The binder covered a surface of a bacterial VanZ-like domain-containing protein made up of a polar loop leading into an aromatic-rich helix and, beside it, a loop containing proline and glycine. The binder was a 94-residue minibinder that faced this surface with its first two helices and the loop between them. All structures and effects described here were computational, with each verdict resting on a predicted interface and none on an assay.

Target sequence: MCHNVLMNKIVLWFLTLSWASLTFYLTTIPNFHPSNDTFVSWLLSNGGHFFFFGVIAILIPVKKYYAISLTSLYGLAIEFIQRGIPGRSFGLSDWALDTLGAITFLFLLKKLQSKP

Starting binder, the initial running best: EAKLYKFFLLLYALKSAQNAEAYQRDVDRGRKLSPATVKFAKNDIKEAEKLIKEAKEEKPKDKKLRKILKAIRKIAKKNRKAFKKALKDNEKLQ

Structure prediction before any mutation:
């Protein structure tokens, strides 16, 4: 009974840390160009921020306002780290997308879980 | 043409400006730009020139759309200049 709830949280934390590590890796590659076309690269980068940080937020086994706060802080920390990485820069829009992704994914998850 | 599409072009132009700053920063620190980044910067110049032309030629009656186009044109001109400078300074690094 209580062991199943604790086990689920342990698994979710491992999944969260694994996904966050992948996110960290992808956001810290120097001179990263996911497409040869600058507009397509911009679209992929926006989608990547929204999707990857949205997933982090729903994996973290905490209350939604903590999940949003932790995900947003992680995104902000990554943006500061990017200031020291060649070809990368601090992007307020990227951080905004991280937070928006977190909020959106948790809102959608909440709606799906509330269906009878 | 939708205001939403023009707003996305404005956001793209603002992100492109951040790329120009990053490339100039790297060159100022003595870091040679990779061939992929040089190609990417040349593509950014072409996109900036395209935005300048399109923003100049389109003359909508909607006041908000005119403001967005004016901002796009201003930022795109700045971006074109910034990328050209970064590429010129990069060539000096050998």
């Amino acid at each position: 009974m209580c062991h199943n709830v604790l086990m689920n949280k342990i698994v979710l934390w491992f999944l969260t840390l694994s996904w966050a590590s992948l996110t960290f890796y992808l956001t810290t590659i120097p001179n990263f160009h996911p497409s040869n076309d600058t507009f397509v690269s911009w679209l992929l980068s926006n989608g990547g921020h929204f999707f990857f940080f949205g997933v982090i937020a729903i994996l973290i086994p905490v209350k939604k306002y903590y999940a949003i706060s932790l995900t947003s802080l992680y995104g902000l920390a990554i943006e500061f780290i990017q200031r020291g990485i060649p070809g990368r820069s601090f992007g307020l829009s990227d951080w905004a997308l991280d937070t928006l992704g977190a909020i959106t994914f948790l809102f959608l998850l909440k709606k799906l879980q509330s269906k009878p | 043409e939708a205001k939403l599409y023009k707003f996305f072009l404005l956001l793209y132009a603002l992100k492109s400006a951040q790329n120009a700053e990053a490339y100039q920063r790297d060159v100022d620190r003595g870091r040679k730009l990779s061939p992929a980044t040089v190609k990417f910067a040349k593509n950014d110049i072409k996109e900036a020139e395209k935005l300048i032309k399109e923003a100049k030629e389109e003359k909508p009656k909607d006041k908000k759309l005119r403001k967005i186009l004016k901002a796009i044109r201003k930022i795109a001109k700045k971006n074109r200049k910034a990328f050209k400078k970064a590429l010129k300074d990069n060539e000096k690094l050998q």

The first candidate combined A36->S and F40->N in the binder's second helix. A36 had grazed target H33, while F40 had packed against target H33, N36, T38 and S41. The pair was predicted to be strongly deleterious, and no reliable pose emerged. Losing the broad aromatic face was a plausible cause, although the edits were not separated.

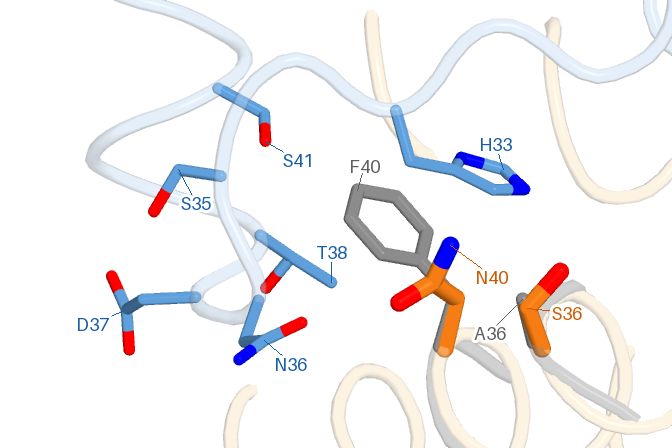
Binder edits F40->N and A36->S are laid onto the earlier pose near target H33, N36, T38 and S41, with old side chains gray, new ones orange and target residues blue. These views use one predicted model apiece and draw its polar contacts as dashes; the text goes by what most predictions agree on, which may be fewer bonds.

The next candidate paired F40->L with D44->N, one turn along, where the aspartate had rested against target T38. The predicted effect was deleterious. The binder could not be placed confidently, so it was unclear whether the smaller side chain or the lost charge mattered more.

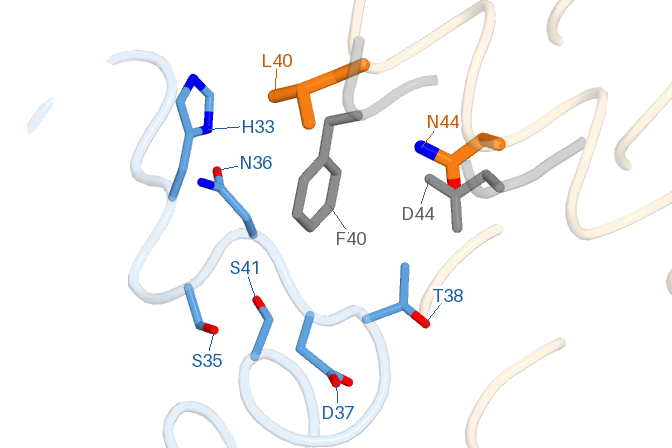
F40->L and D44->N are shown near target H33, N36, T38 and S41.

L11->V, in the first helix, was then combined with A36->S. The original residues had only brushed target W42 and H33, respectively. This candidate was predicted to be deleterious and lacked a dependable pose. Such light contacts explained little, though β-branched valine generally suits a helix less well than leucine.

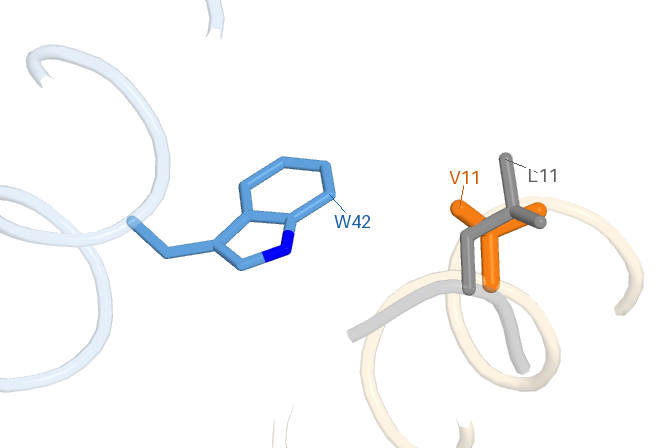
L11->V is shown beside target W42.

Another candidate carried L9->V and N43->R. L9 had made no lasting target contact, whereas N43 had packed on target T38 and hydrogen-bonded to its side chain and backbone. Together the edits were predicted to be deleterious, leaving the binding mode uncertain. A long arginine may have been unable to reproduce the close-range bonds of asparagine.

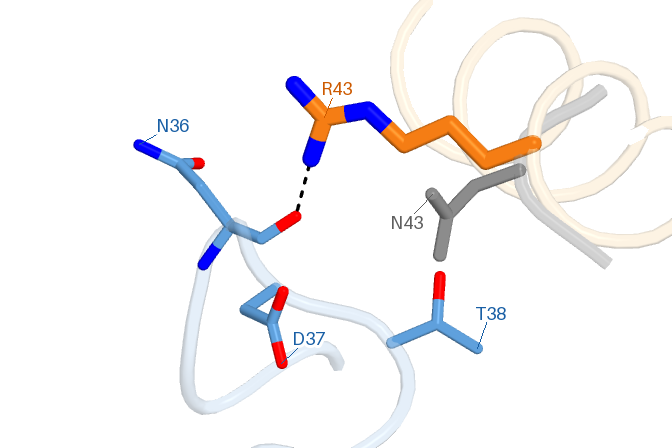
N43->R is shown with target N36, D37 and T38.

A22->E was tried with F40->T. A22, in the first helix, had lightly touched target G87, R88 and S89, and F40 had covered the stretch from target H33 to S41. A strongly deleterious effect was predicted, with no trustworthy complex. Glutamate might have crowded the target loop, threonine might have left too little packing surface, or both.

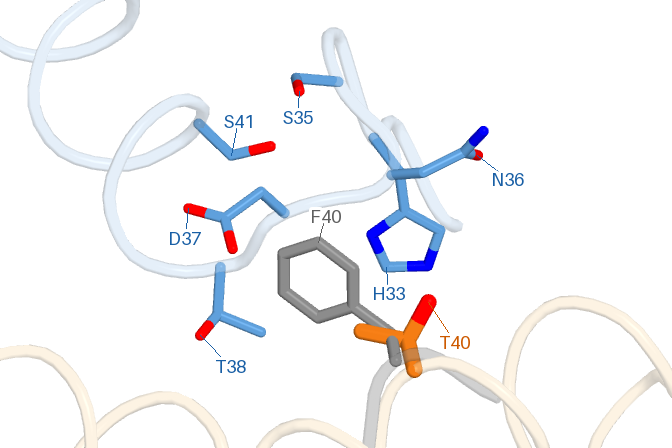
F40->T is laid onto the earlier pose near target H33, N36, T38 and S41.

F40->L was next made alone, replacing the ring that lay on target H33, N36, T38 and S41. It was predicted to be deleterious, and the pose was again unresolved. Since leucine is also hydrophobic, the result suggested that the size and flatness of phenylalanine mattered.

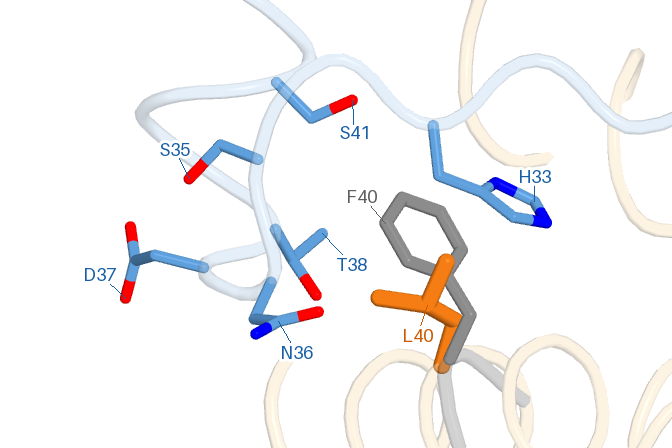
F40->L is shown against target H33, N36, T38 and S41.

Y23->I changed a first-helix residue that had only skimmed target H33 and G87. The edit was predicted to be strongly deleterious and gave no credible placement. The sparse contacts did not account for so large an effect.

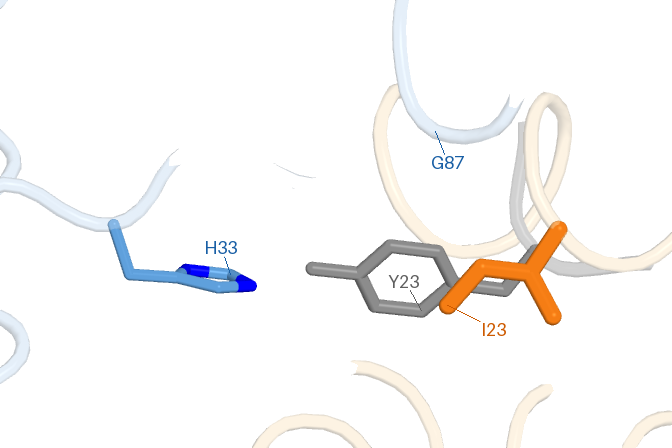
Y23->I is shown near target H33 and G87.

Y23->F removed just the hydroxyl from the same tyrosine beside target H33 and G87. This too was predicted to be deleterious, though less so than isoleucine, and the pose remained uncertain. Both ring and hydroxyl therefore seemed to contribute, for reasons the contacts did not reveal.

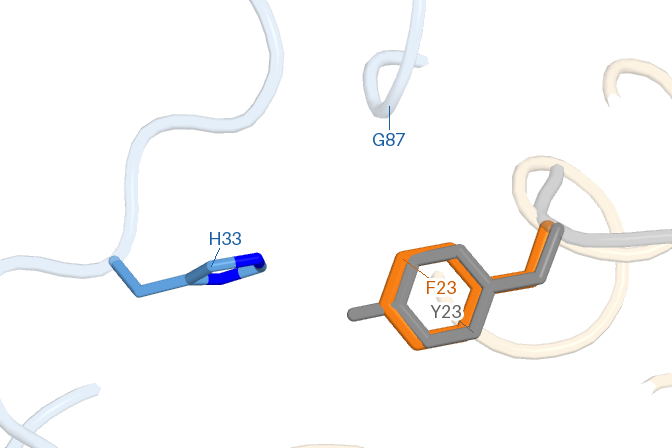
Y23->F is shown near target H33 and G87.

The following candidate joined Y12->F and Q18->R in the first helix. Y12 had hydrogen-bonded to target T38 and packed on target F39 and W42, while Q18 had barely reached target S89 through L92. The combination was predicted to be strongly beneficial and became the running best. F12 packed on all of T38, F39 and W42. R18 hydrogen-bonded to the S89 side chain and the backbone of S89 and F90, lay against G91, and formed a salt bridge with target D94, which binder K15 relinquished. Arginine's reach and multiple donors probably suited this loop, but neither edit could be credited alone.

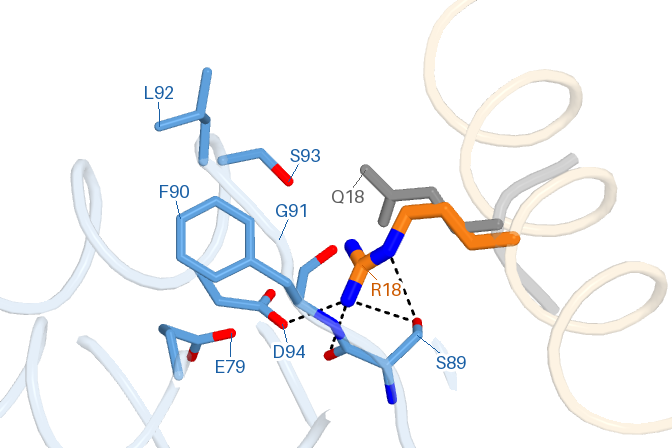
Q18->R is shown with target S89, F90, G91 and D94.

On that background, E54->L altered a second-helix position without steady target contact. The prediction was neutral, and the edit was not kept. Leucine likewise made no steady contact, consistent with a site outside the interface.

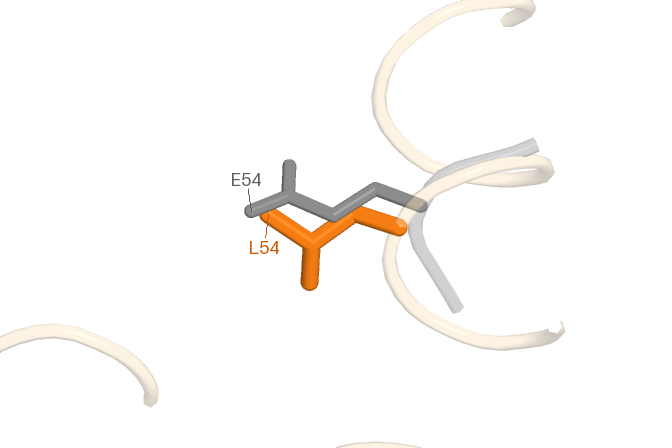
E54->L is shown, with no target residue close enough to draw.

R31->L and T37->H were introduced together. R31, in the binder's loop, had packed on target P86, and T37, in the second helix, had hydrogen-bonded to target N31 and H33. The candidate was predicted to be strongly deleterious and could not be positioned reliably. A bulky imidazole may have disrupted the threonine's bonds, or leucine may have covered the proline poorly.

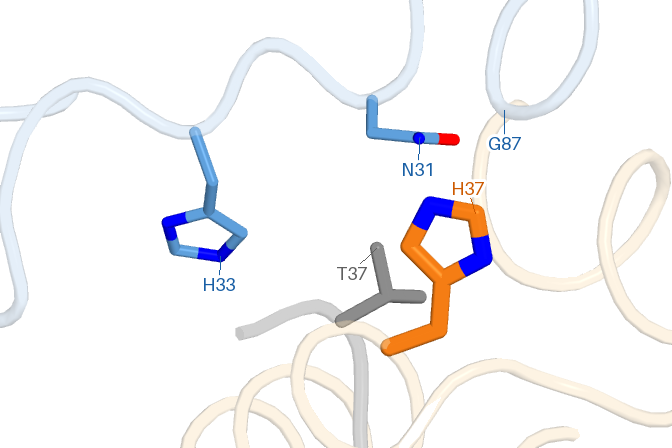
T37->H is shown near target N31, H33 and G87.

R25->E was combined with A36->S. R25, in the first helix, had hydrogen-bonded to the backbone of target R83, I85 and R88, and A36 had just touched target H33. The predicted outcome was strongly deleterious, without a well-defined complex. Glutamate cannot donate hydrogen bonds to backbone carbonyls, which made the arginine's loss the likelier cause.

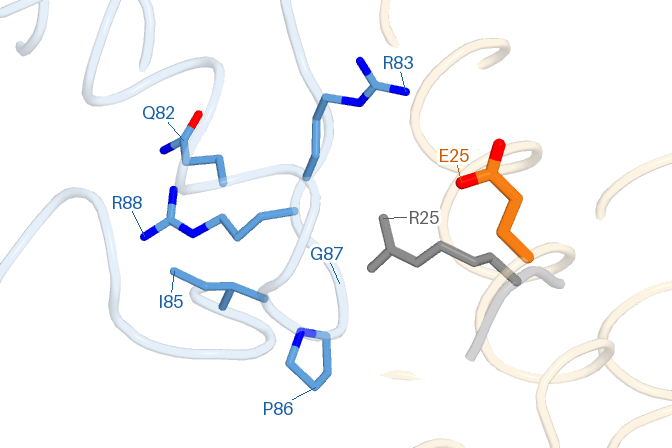
R25->E is shown with target R83, I85 and R88.

A22->S came with K39->T. In the running best, A22 had packed on target G87, while K39, in the second helix, had glanced off target N36. These edits were predicted to be strongly deleterious, and no convincing pose was obtained. A polar group may have fitted badly against the glycine, although a β-branched threonine could also have weakened its helix.

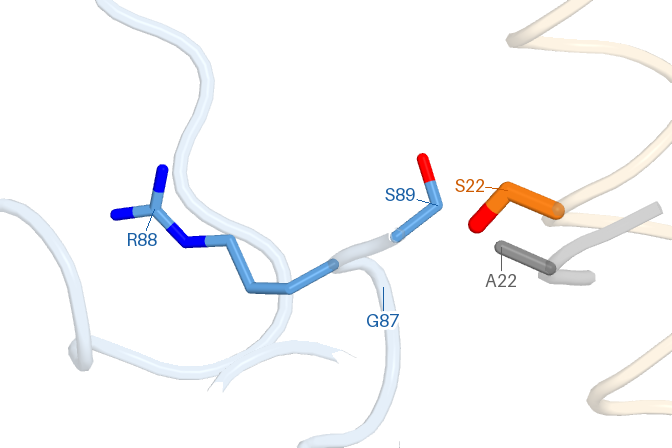
A22->S is shown beside target G87, R88 and S89.

F8->M, in the first helix, was paired with A36->S. The old residues had made only marginal contact with target W42 and H33, respectively. Predicted to be beneficial, the candidate became the running best. M8 packed on W42, perhaps because its flexible chain could settle against the indole, while S36 still only grazed H33. Serine was evidently tolerated here, which suggested that its partner edits had driven the earlier losses, though its own effect was never isolated.

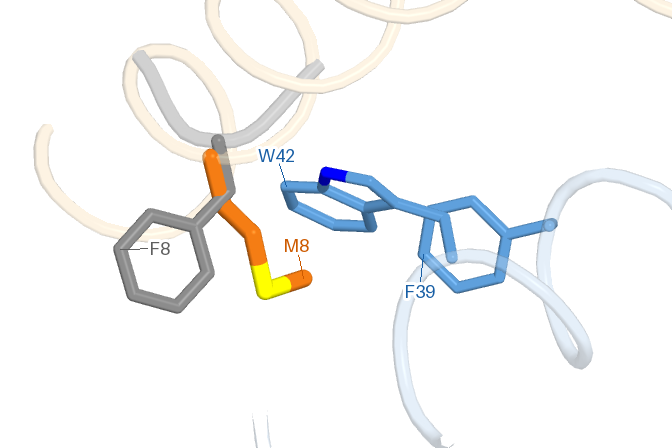
F8->M is shown with target F39 and W42.

Y5->A removed a first-helix ring that had no persistent target contact. The edit was predicted to be neutral and was not carried forward. Alanine also stayed clear of the target, so the ring appeared dispensable for the interface.

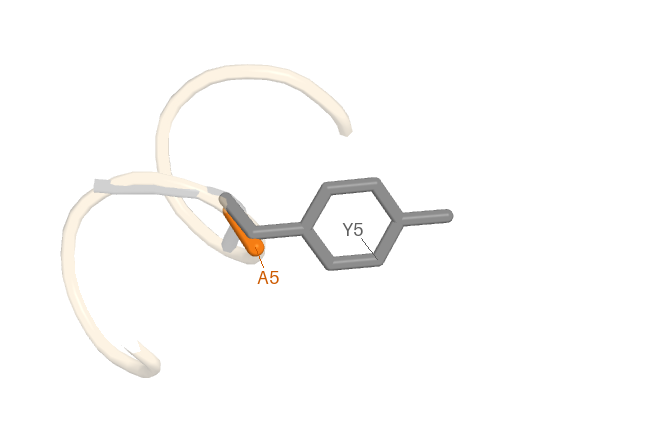
Y5->A is shown, with no target residue within drawing range.

S34->P changed a binder loop residue that had lightly contacted target N31. The effect was predicted to be beneficial, and this candidate became the running best. P34 packed on N31, and binder T37 gained packing against target H33. Proline may have stiffened the approach to the second helix while supplying a small nonpolar surface.

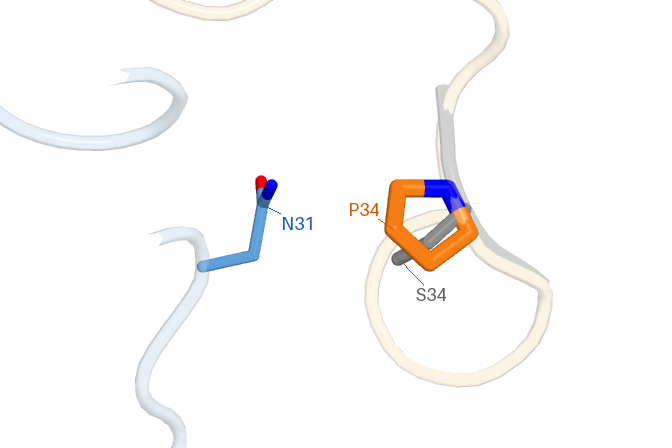
S34->P is shown beside target N31.

The best design overall carried F8->M, Y12->F, Q18->R, S34->P and A36->S. Its interface was modelled with confidence and was predicted to be much better than that of the starting binder.

Final binder: EAKLYKFMLLLFALKSARNAEAYQRDVDRGRKLPPSTVKFAKNDIKEAEKLIKEAKEEKPKDKKLRKILKAIRKIAKKNRKAFKKALKDNEKLQ

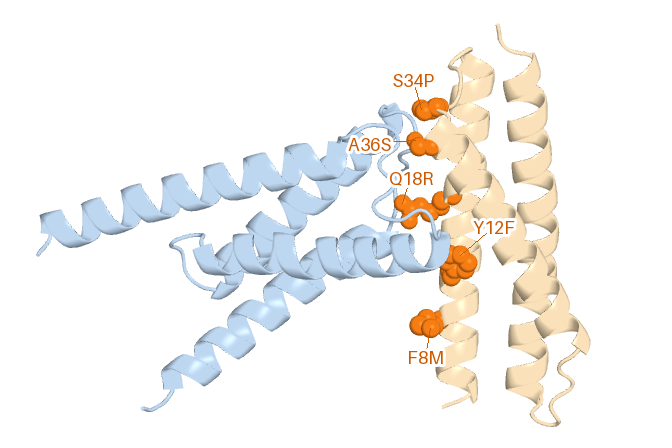
The final complex is shown with the target pale blue, the binder pale orange and the side chains that differ from the start as orange spheres.

Taken together, the predictions favored nonpolar packing around target W42, supplied by binder M8, L11, F12 and the aliphatic stem of K15. Along the target's R83 to D94 stretch they favored long hydrogen-bond donors, with binder R18 reaching S89, F90 and D94, and binder R25 engaging the loop backbone. Target P86 and G87 were covered by a small A22, an intact Y23, D26 and R31. On the target's N31 to S41 stretch, the favored arrangement was proline at binder position 34, phenylalanine at 40, and compact polar residues at 37, 43 and 44.

The predictions argued against replacing binder F40 or Y23, even conservatively. On the weaker evidence of paired edits, they also disfavored charge reversal at 25, larger polar residues at 22, bulk at 37 or 43, and new β-branched residues in the contacting helices. The edits at positions 5 and 54, away from the interface, offered no predicted gain.